Researcher: The target is a bacterial DUF2283 domain-containing protein, or possibly one domain of it: MKVFYDNEVDAAYIKFSNKKPSQVLELSDGFNVDVNEKKEIIGLEILDASKRIPLDSLFNWAIDKKQFITKRKSA

The starting nanobody, numbered sequentially along its chain, is: QVQLQESGGGLVQPGGSLRLSCAASGDIFEFLTMGWYRQSPGKQRELVATITNAGSTKHVYSVKGRFTISRENAKNAWYLQMNSLKPEDTGVYYCHALSFDGKDSWGQGTQVTVSS

The two are predicted to dock like this:
Amino acid sequence: MKVFYDNEVDAAYIKFSNKKPSQVLELSDGFNVDVNEKKEIIGLEILDASKRIPLDSLFNWAIDKKQFITKRKSA
Amino acid sequence: QVQLQESGGGLVQPGGSLRLSCAASGDIFEFLTMGWYRQSPGKQRELVATITNAGSTKHVYSVKGRFTISRENAKNAWYLQMNSLKPEDTGVYYCHALSFDGKDSWGQGTQVTVSS
């Protein structure tokens, strides 16, 4: 299980599998679930994540530091 | 490494429309976020709109109601439909993607000029 966070978009993603998703299920406002054709859960997307969960709880899940969400100026 | 290629820029009169396209060389399901940035002369590059892995969108206030980001998974592409263009929208537009491994990918940029 891996946890990702984009601080410019304020979107969090909890990835449960490296398998390719085939469908998105919108559970409620700001919560989306990626599933594959076998209905296995691939990942969970949380929008406006800083407003919905304490970010410390998210970051305690082995989210790498700021370099994990690298700067957007590579060329 | 994933390569991004923009198209659809050009010169347009105020009130006009353009549609920008970004084509990716890789599978866009490997991206956490995809988006469009722009850079006006003498200013820093700024976010315009984003679309997430699950397809949720976000637009900055200055373009809400005028610009729409979308994606087409089968073509590994995302788009920016720009309507009601204003001179202040002039700049170089870059497509961007953030992969799950934390790497940013940027296109080369396409010029959008809004002028009478």

Modeller: All structures and binding effects here are computed predictions, not measurements.

Researcher: Does T33Y give stronger predicted binding than the starting design?

Modeller: No, predicted binding weakens, so Thr33 stays in CDR1. Neither version settles into a reliable pose, which leaves no contacts to explain the difference.

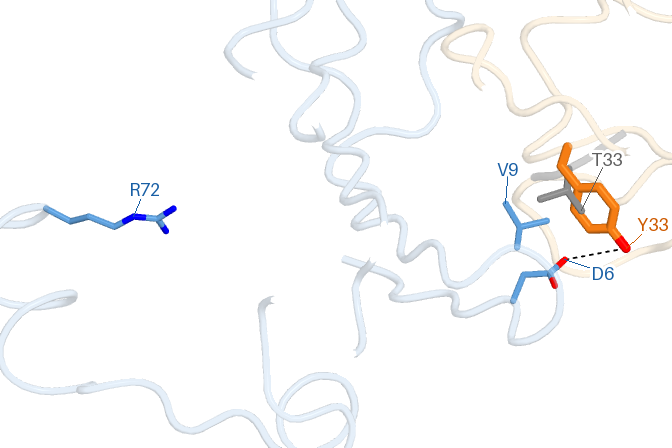
T33Y near target Asp6, Val9 and Arg72, with the old side chain gray, the new one orange and target residues blue. Here and below, any dashes link polar atoms that lie close in one sampled model; the text follows the consensus of the predictions, so the two can differ.

Researcher: Would T50P make the modelled binding worse or better?

Modeller: Much better. The complex had no dependable pose with Thr50, and now Pro50, in CDR2, rests against Val9 in a target loop. Proline is nonpolar and restricts the backbone, and either property might help. This becomes the working design.

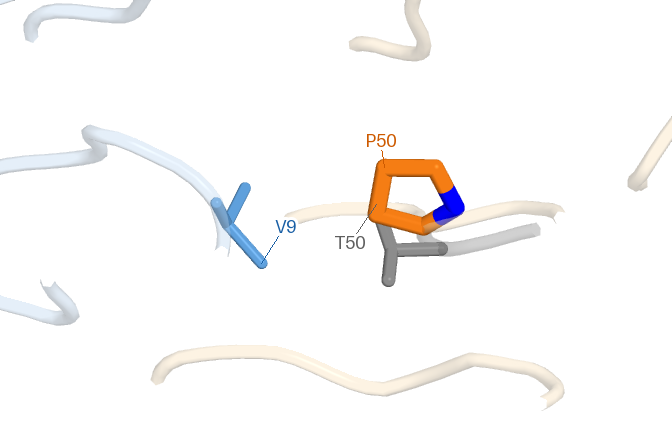
T50P beside target Val9.

Researcher: Up, down or flat: where does A54L send predicted binding?

Modeller: Up. Ala54 in CDR2 touched target Val24, Asn32 and Glu45, with a backbone hydrogen bond to Glu45. Leu54 also reaches Tyr13 and Asp34, and binder Ser56 gains contact with target Leu47. The backbone bonds from binder positions 53 and 54 to Glu45 disappear, but fuller coverage of the target's strands probably outweighs that. Leu54 joins the working design.

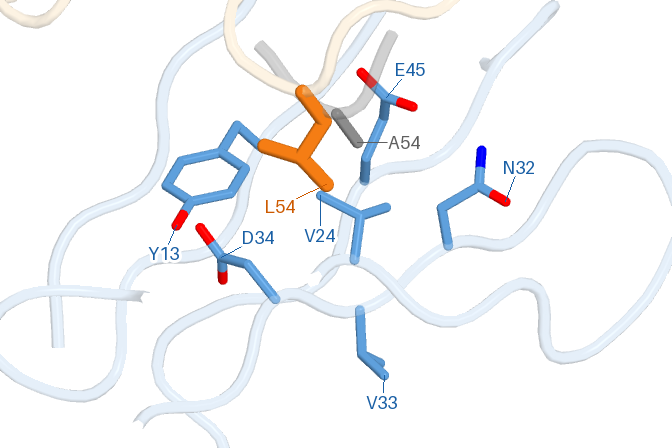
A54L among target Tyr13, Val24, Asn32, Val33, Asp34 and Glu45.

Researcher: Does F100I do anything to predicted binding?

Modeller: Yes, it weakens it. Phe100 in CDR3 lies against target Phe4 and Tyr13, whereas isoleucine reaches only Phe4. A broad ring seems better suited to spanning these aromatics, so Phe100 stays.

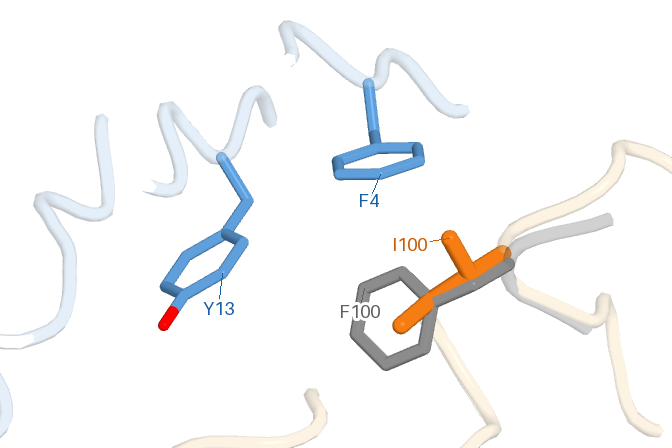
F100I with target Phe4 and Tyr13.

Researcher: Is T52R expected to bind more strongly than the working design?

Modeller: No, far more weakly. Thr52 in CDR2 sits against target Glu45 and hydrogen-bonds to it, and with arginine there is no longer a credible pose. Although its charge complements glutamate, arginine may be too long for this spot. Thr52 stays.

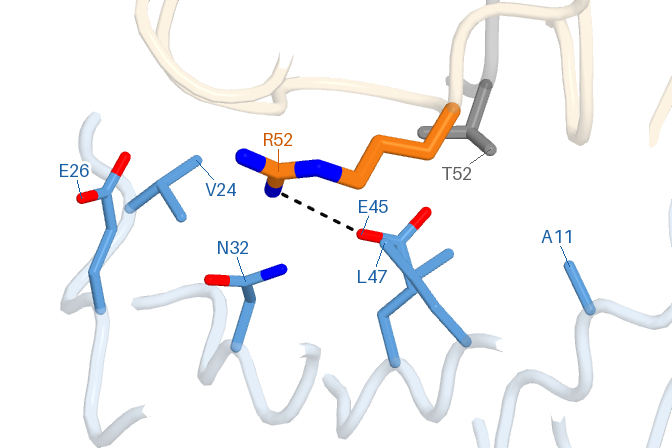
T52R near target Ala11, Val24, Glu26, Asn32, Glu45 and Leu47.

Researcher: Would F29N/N53H/K58M be better or worse for predicted binding?

Modeller: Better. Position 29 in CDR1 has no consistent target contact before or after. In CDR2, His53 meets target Tyr13, where Asn53 had no lasting partner. Met58 trades lysine's hydrogen bond to the target Val9 backbone for nonpolar contact with target Val9 and Leu47. The added packing could explain the gain, but no single mutation can be credited. All three enter the working design.

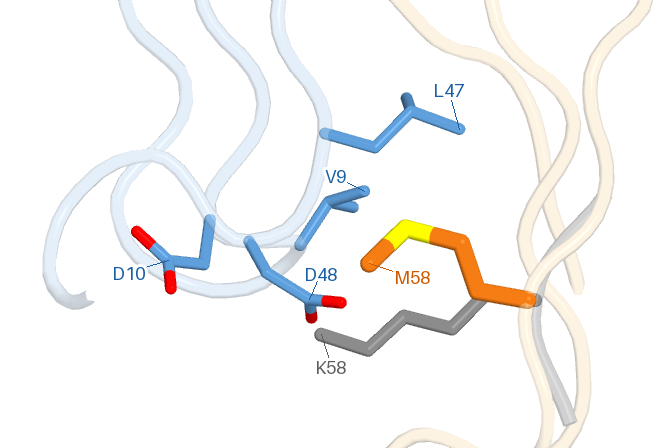
K58M with target Val9, Asp10, Leu47 and Asp48.

Researcher: Does S56A move predicted binding up, down or leave it flat?

Modeller: Roughly flat. Ser56 in CDR2 hydrogen-bonds to target Asn32 and Glu45 and touches target Leu47. Alanine keeps only the Leu47 contact, while the backbone of binder Leu54 gains a bond to Glu45. That may compensate, or the serine's bonds may be worth little more than bonds to water. The working design keeps Ser56.

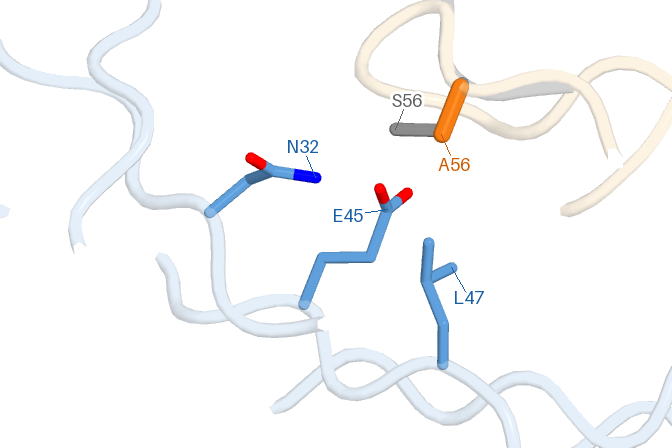
S56A with target Asn32, Glu45 and Leu47.

Researcher: Does L54V have any effect on the modelled binding?

Modeller: Yes, it weakens it. In the working design, Leu54 covers target Tyr13, Val24, Asn32, Val33, Asp34 and Glu45. Valine holds only Val24 and Glu45, although binder Leu32 picks up Tyr13. Being nonpolar is apparently not enough without leucine's reach, so Leu54 stays.

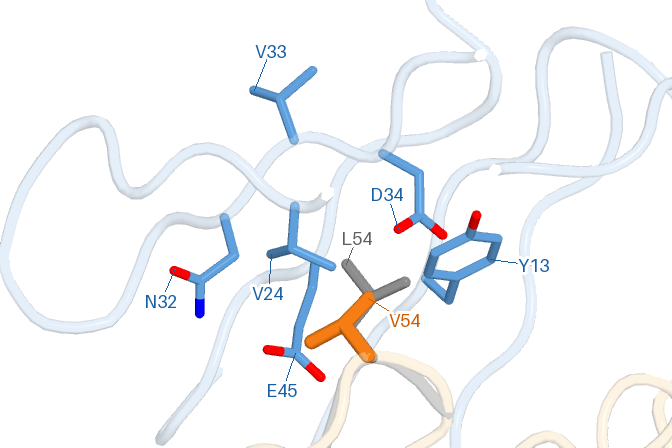
L54V among target Tyr13, Val24, Asn32, Val33, Asp34 and Glu45.

Researcher: Does L54K strengthen predicted binding over the working design?

Modeller: No, it weakens it sharply. Lysine forms a salt bridge with target Asp34 and still touches Tyr13 and Glu45, but lets go of Val24, Asn32 and Val33. Binder Phe100 also loses Tyr13. The salt bridge probably cannot repay the lost packing and the cost of partly burying a charge. Lysine is dropped.

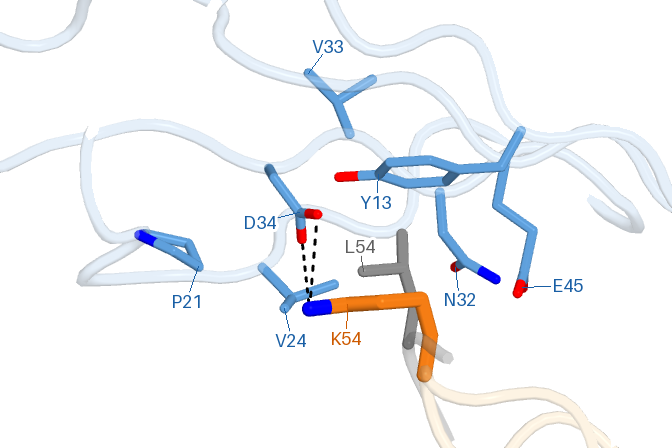
L54K among target Tyr13, Pro21, Val24, Asn32, Val33, Asp34 and Glu45.

Researcher: Would L54T make the nanobody a worse or better binder in the predictions?

Modeller: Much worse. Threonine hydrogen-bonds to target Glu45 through both side chain and backbone, and binder Leu32 gains Tyr13. But position 54 loses target Tyr13, Val33 and Asp34. Threonine is about valine's size yet costs more, which suggests that polarity adds to the penalty for being short. Leucine remains.

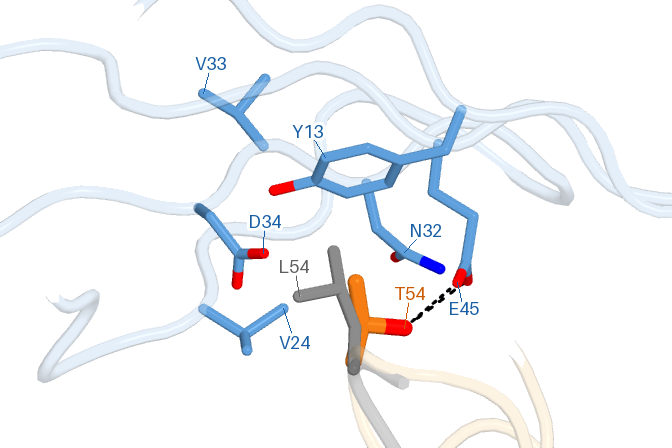
L54T among target Tyr13, Val24, Asn32, Val33, Asp34 and Glu45.

Researcher: Up, down or flat for predicted binding with T33H?

Modeller: Down. Thr33 hydrogen-bonds to target Asp6 and nestles against Asp6 and Val9. Histidine keeps all that and adds Ala11, but neighbouring binder Leu32 loses target Tyr5. The larger ring may displace CDR1, though the contacts explain the drop only partly. Thr33 is kept.

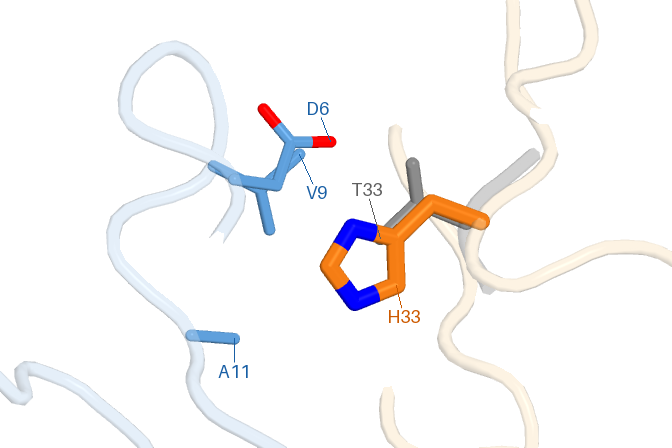
T33H with target Asp6, Val9 and Ala11.

Researcher: Does L54Q change predicted binding at all?

Modeller: Yes, it weakens it greatly. Glutamine keeps all of leucine's partners except target Val33, and adds hydrogen bonds to Asp34 and the Asn32 backbone. Since its reach is similar, the likely problem is polarity: an amide must shed water to sit here, and the new bonds seem not to cover that cost. Leu54 stays.

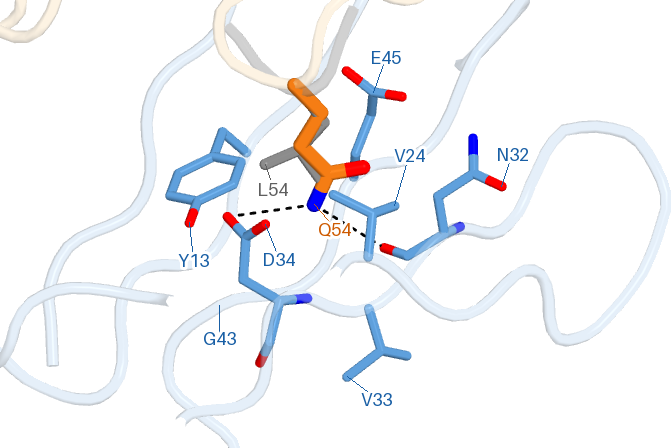
L54Q among target Tyr13, Val24, Asn32, Val33, Asp34, Gly43 and Glu45.

Researcher: Does M58R bring stronger predicted binding than the working design?

Modeller: No, the two are about level. Met58 leans on target Val9 and Leu47, while arginine only grazes Glu8, Val9 and Asp48. Attraction to those acidic residues might offset the lost packing, or this position may contribute little. Met58 is retained.

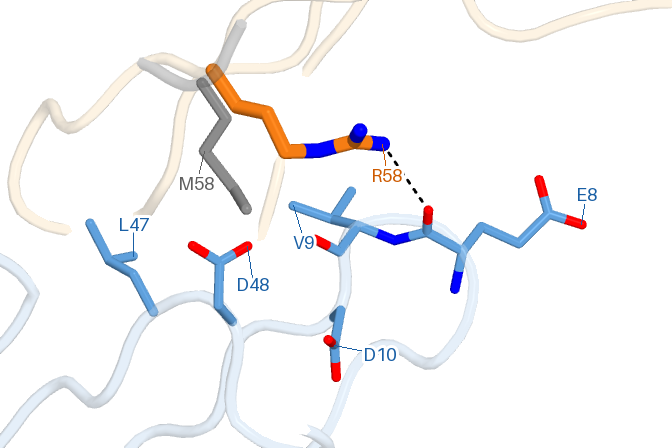
M58R with target Glu8, Val9, Asp10, Leu47 and Asp48.

Researcher: Would L32Y be expected to make binding worse or better?

Modeller: Worse. Leu32 in CDR1 lies on target Phe4 and Tyr5. Tyrosine keeps Phe4, leaves Tyr5 and extends to Ala11, Ala12 and Tyr13, hydrogen-bonding to the Ala12 backbone. Meanwhile binder Thr33 loses target Val9. The bulkier side chain may gain its contacts by disturbing the loop's fit, so Leu32 stays.

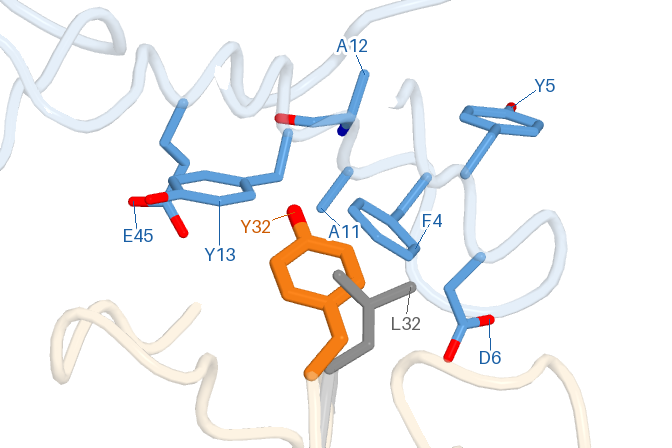
L32Y among target Phe4, Tyr5, Asp6, Ala11, Ala12, Tyr13 and Glu45.

Researcher: Is predicted binding up, down or flat with L32G/L98V/F100Y?

Modeller: Far down. Gly32 loses target Tyr5 and only brushes Phe4. In CDR3, Val98 contacts target Phe4 where Leu98 met Asp6, and Tyr100 keeps phenylalanine's partners, Phe4 and Tyr13. Binder Thr33 gains Phe4, while His53 loses Tyr13. Removing the Leu32 side chain is a plausible cause, but the effects cannot be separated. None is kept.

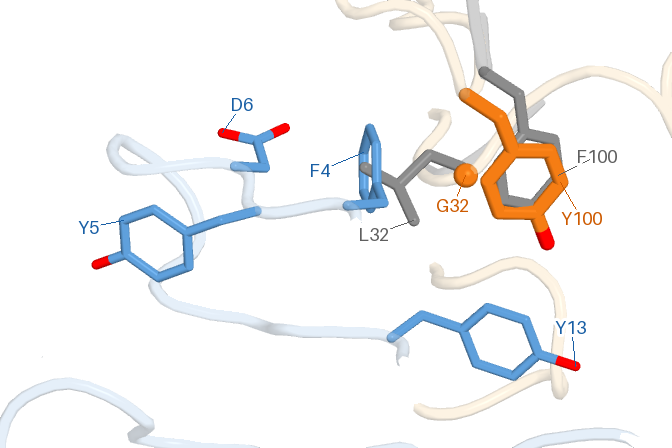
F100Y and L32G with target Phe4, Tyr5, Asp6 and Tyr13.

Researcher: Does L32H/H53F/L54W do anything to predicted binding?

Modeller: Yes, it weakens it severely. Binder Leu32 met target Phe4 and Tyr5, His53 met Tyr13, and Leu54 covered the patch around Val24. With the replacements, no trustworthy pose emerges. Crowding by the rings is possible, but no one mutation can be blamed, and the working design is unchanged.

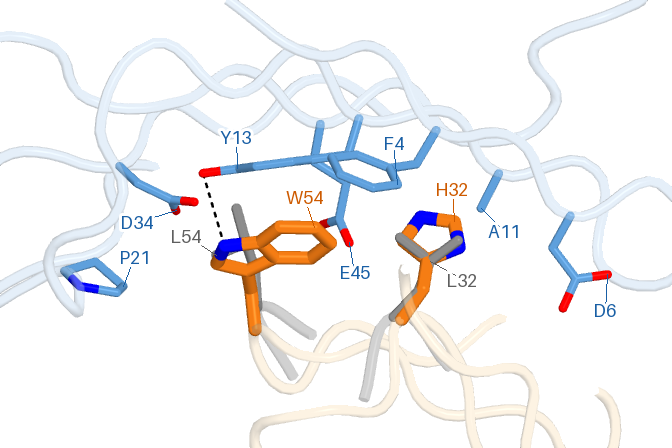
L54W and L32H near target Phe4, Asp6, Ala11, Tyr13, Pro21, Asp34 and Glu45.

Researcher: Which design comes out best overall?

Modeller: The one carrying F29N/T50P/N53H/A54L/K58M. It is predicted to bind far better than the start, with a confidently modelled interface. Its sequence is: QVQLQESGGGLVQPGGSLRLSCAASGDINEFLTMGWYRQSPGKQRELVAPITHLGSTMHVYSVKGRFTISRENAKNAWYLQMNSLKPEDTGVYYCHALSFDGKDSWGQGTQVTVSS

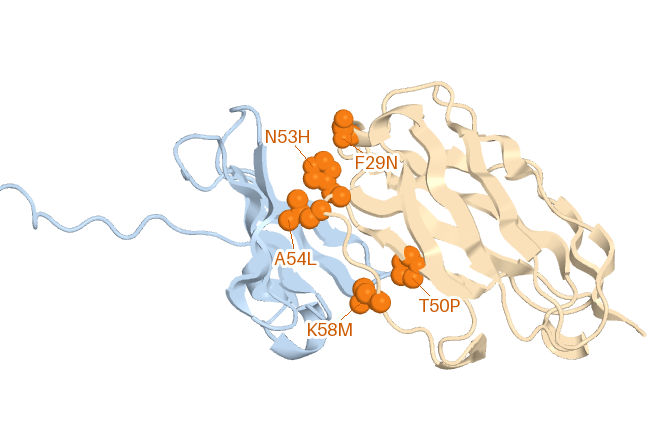
The final complex, with the target pale blue, the binder pale orange and side chains that differ from the start as orange spheres.

Researcher: What does this target want from a binder?

Modeller: The predictions favor close, largely nonpolar packing across its strands and the loop bearing Val9. Binder position 54 gives the clearest lesson: leucine has the reach and nonpolar character for the patch around target Tyr13 and Val24. Pro50, beside target Val9, brings the largest predicted gain, and the binder's framework Leu47 also touches Val9. Target Phe4 is best served by binder Leu32 and a ring at position 100 that also reaches Tyr13. Small threonines at binder positions 33 and 52 supply hydrogen bonds to target Asp6 and Glu45.

Binder His53 and Leu98 add contacts with target Tyr13 and Asp6, though their individual worth is untested. Positions 56 and 58 look more forgiving, accepting alanine and arginine respectively.

The predictions argue against shorter, polar or charged replacements for Leu54, bulky residues at binder positions 32, 33 and 52, and isoleucine at 100. Here, an extra hydrogen bond or salt bridge is not expected to make up for a poorer fit.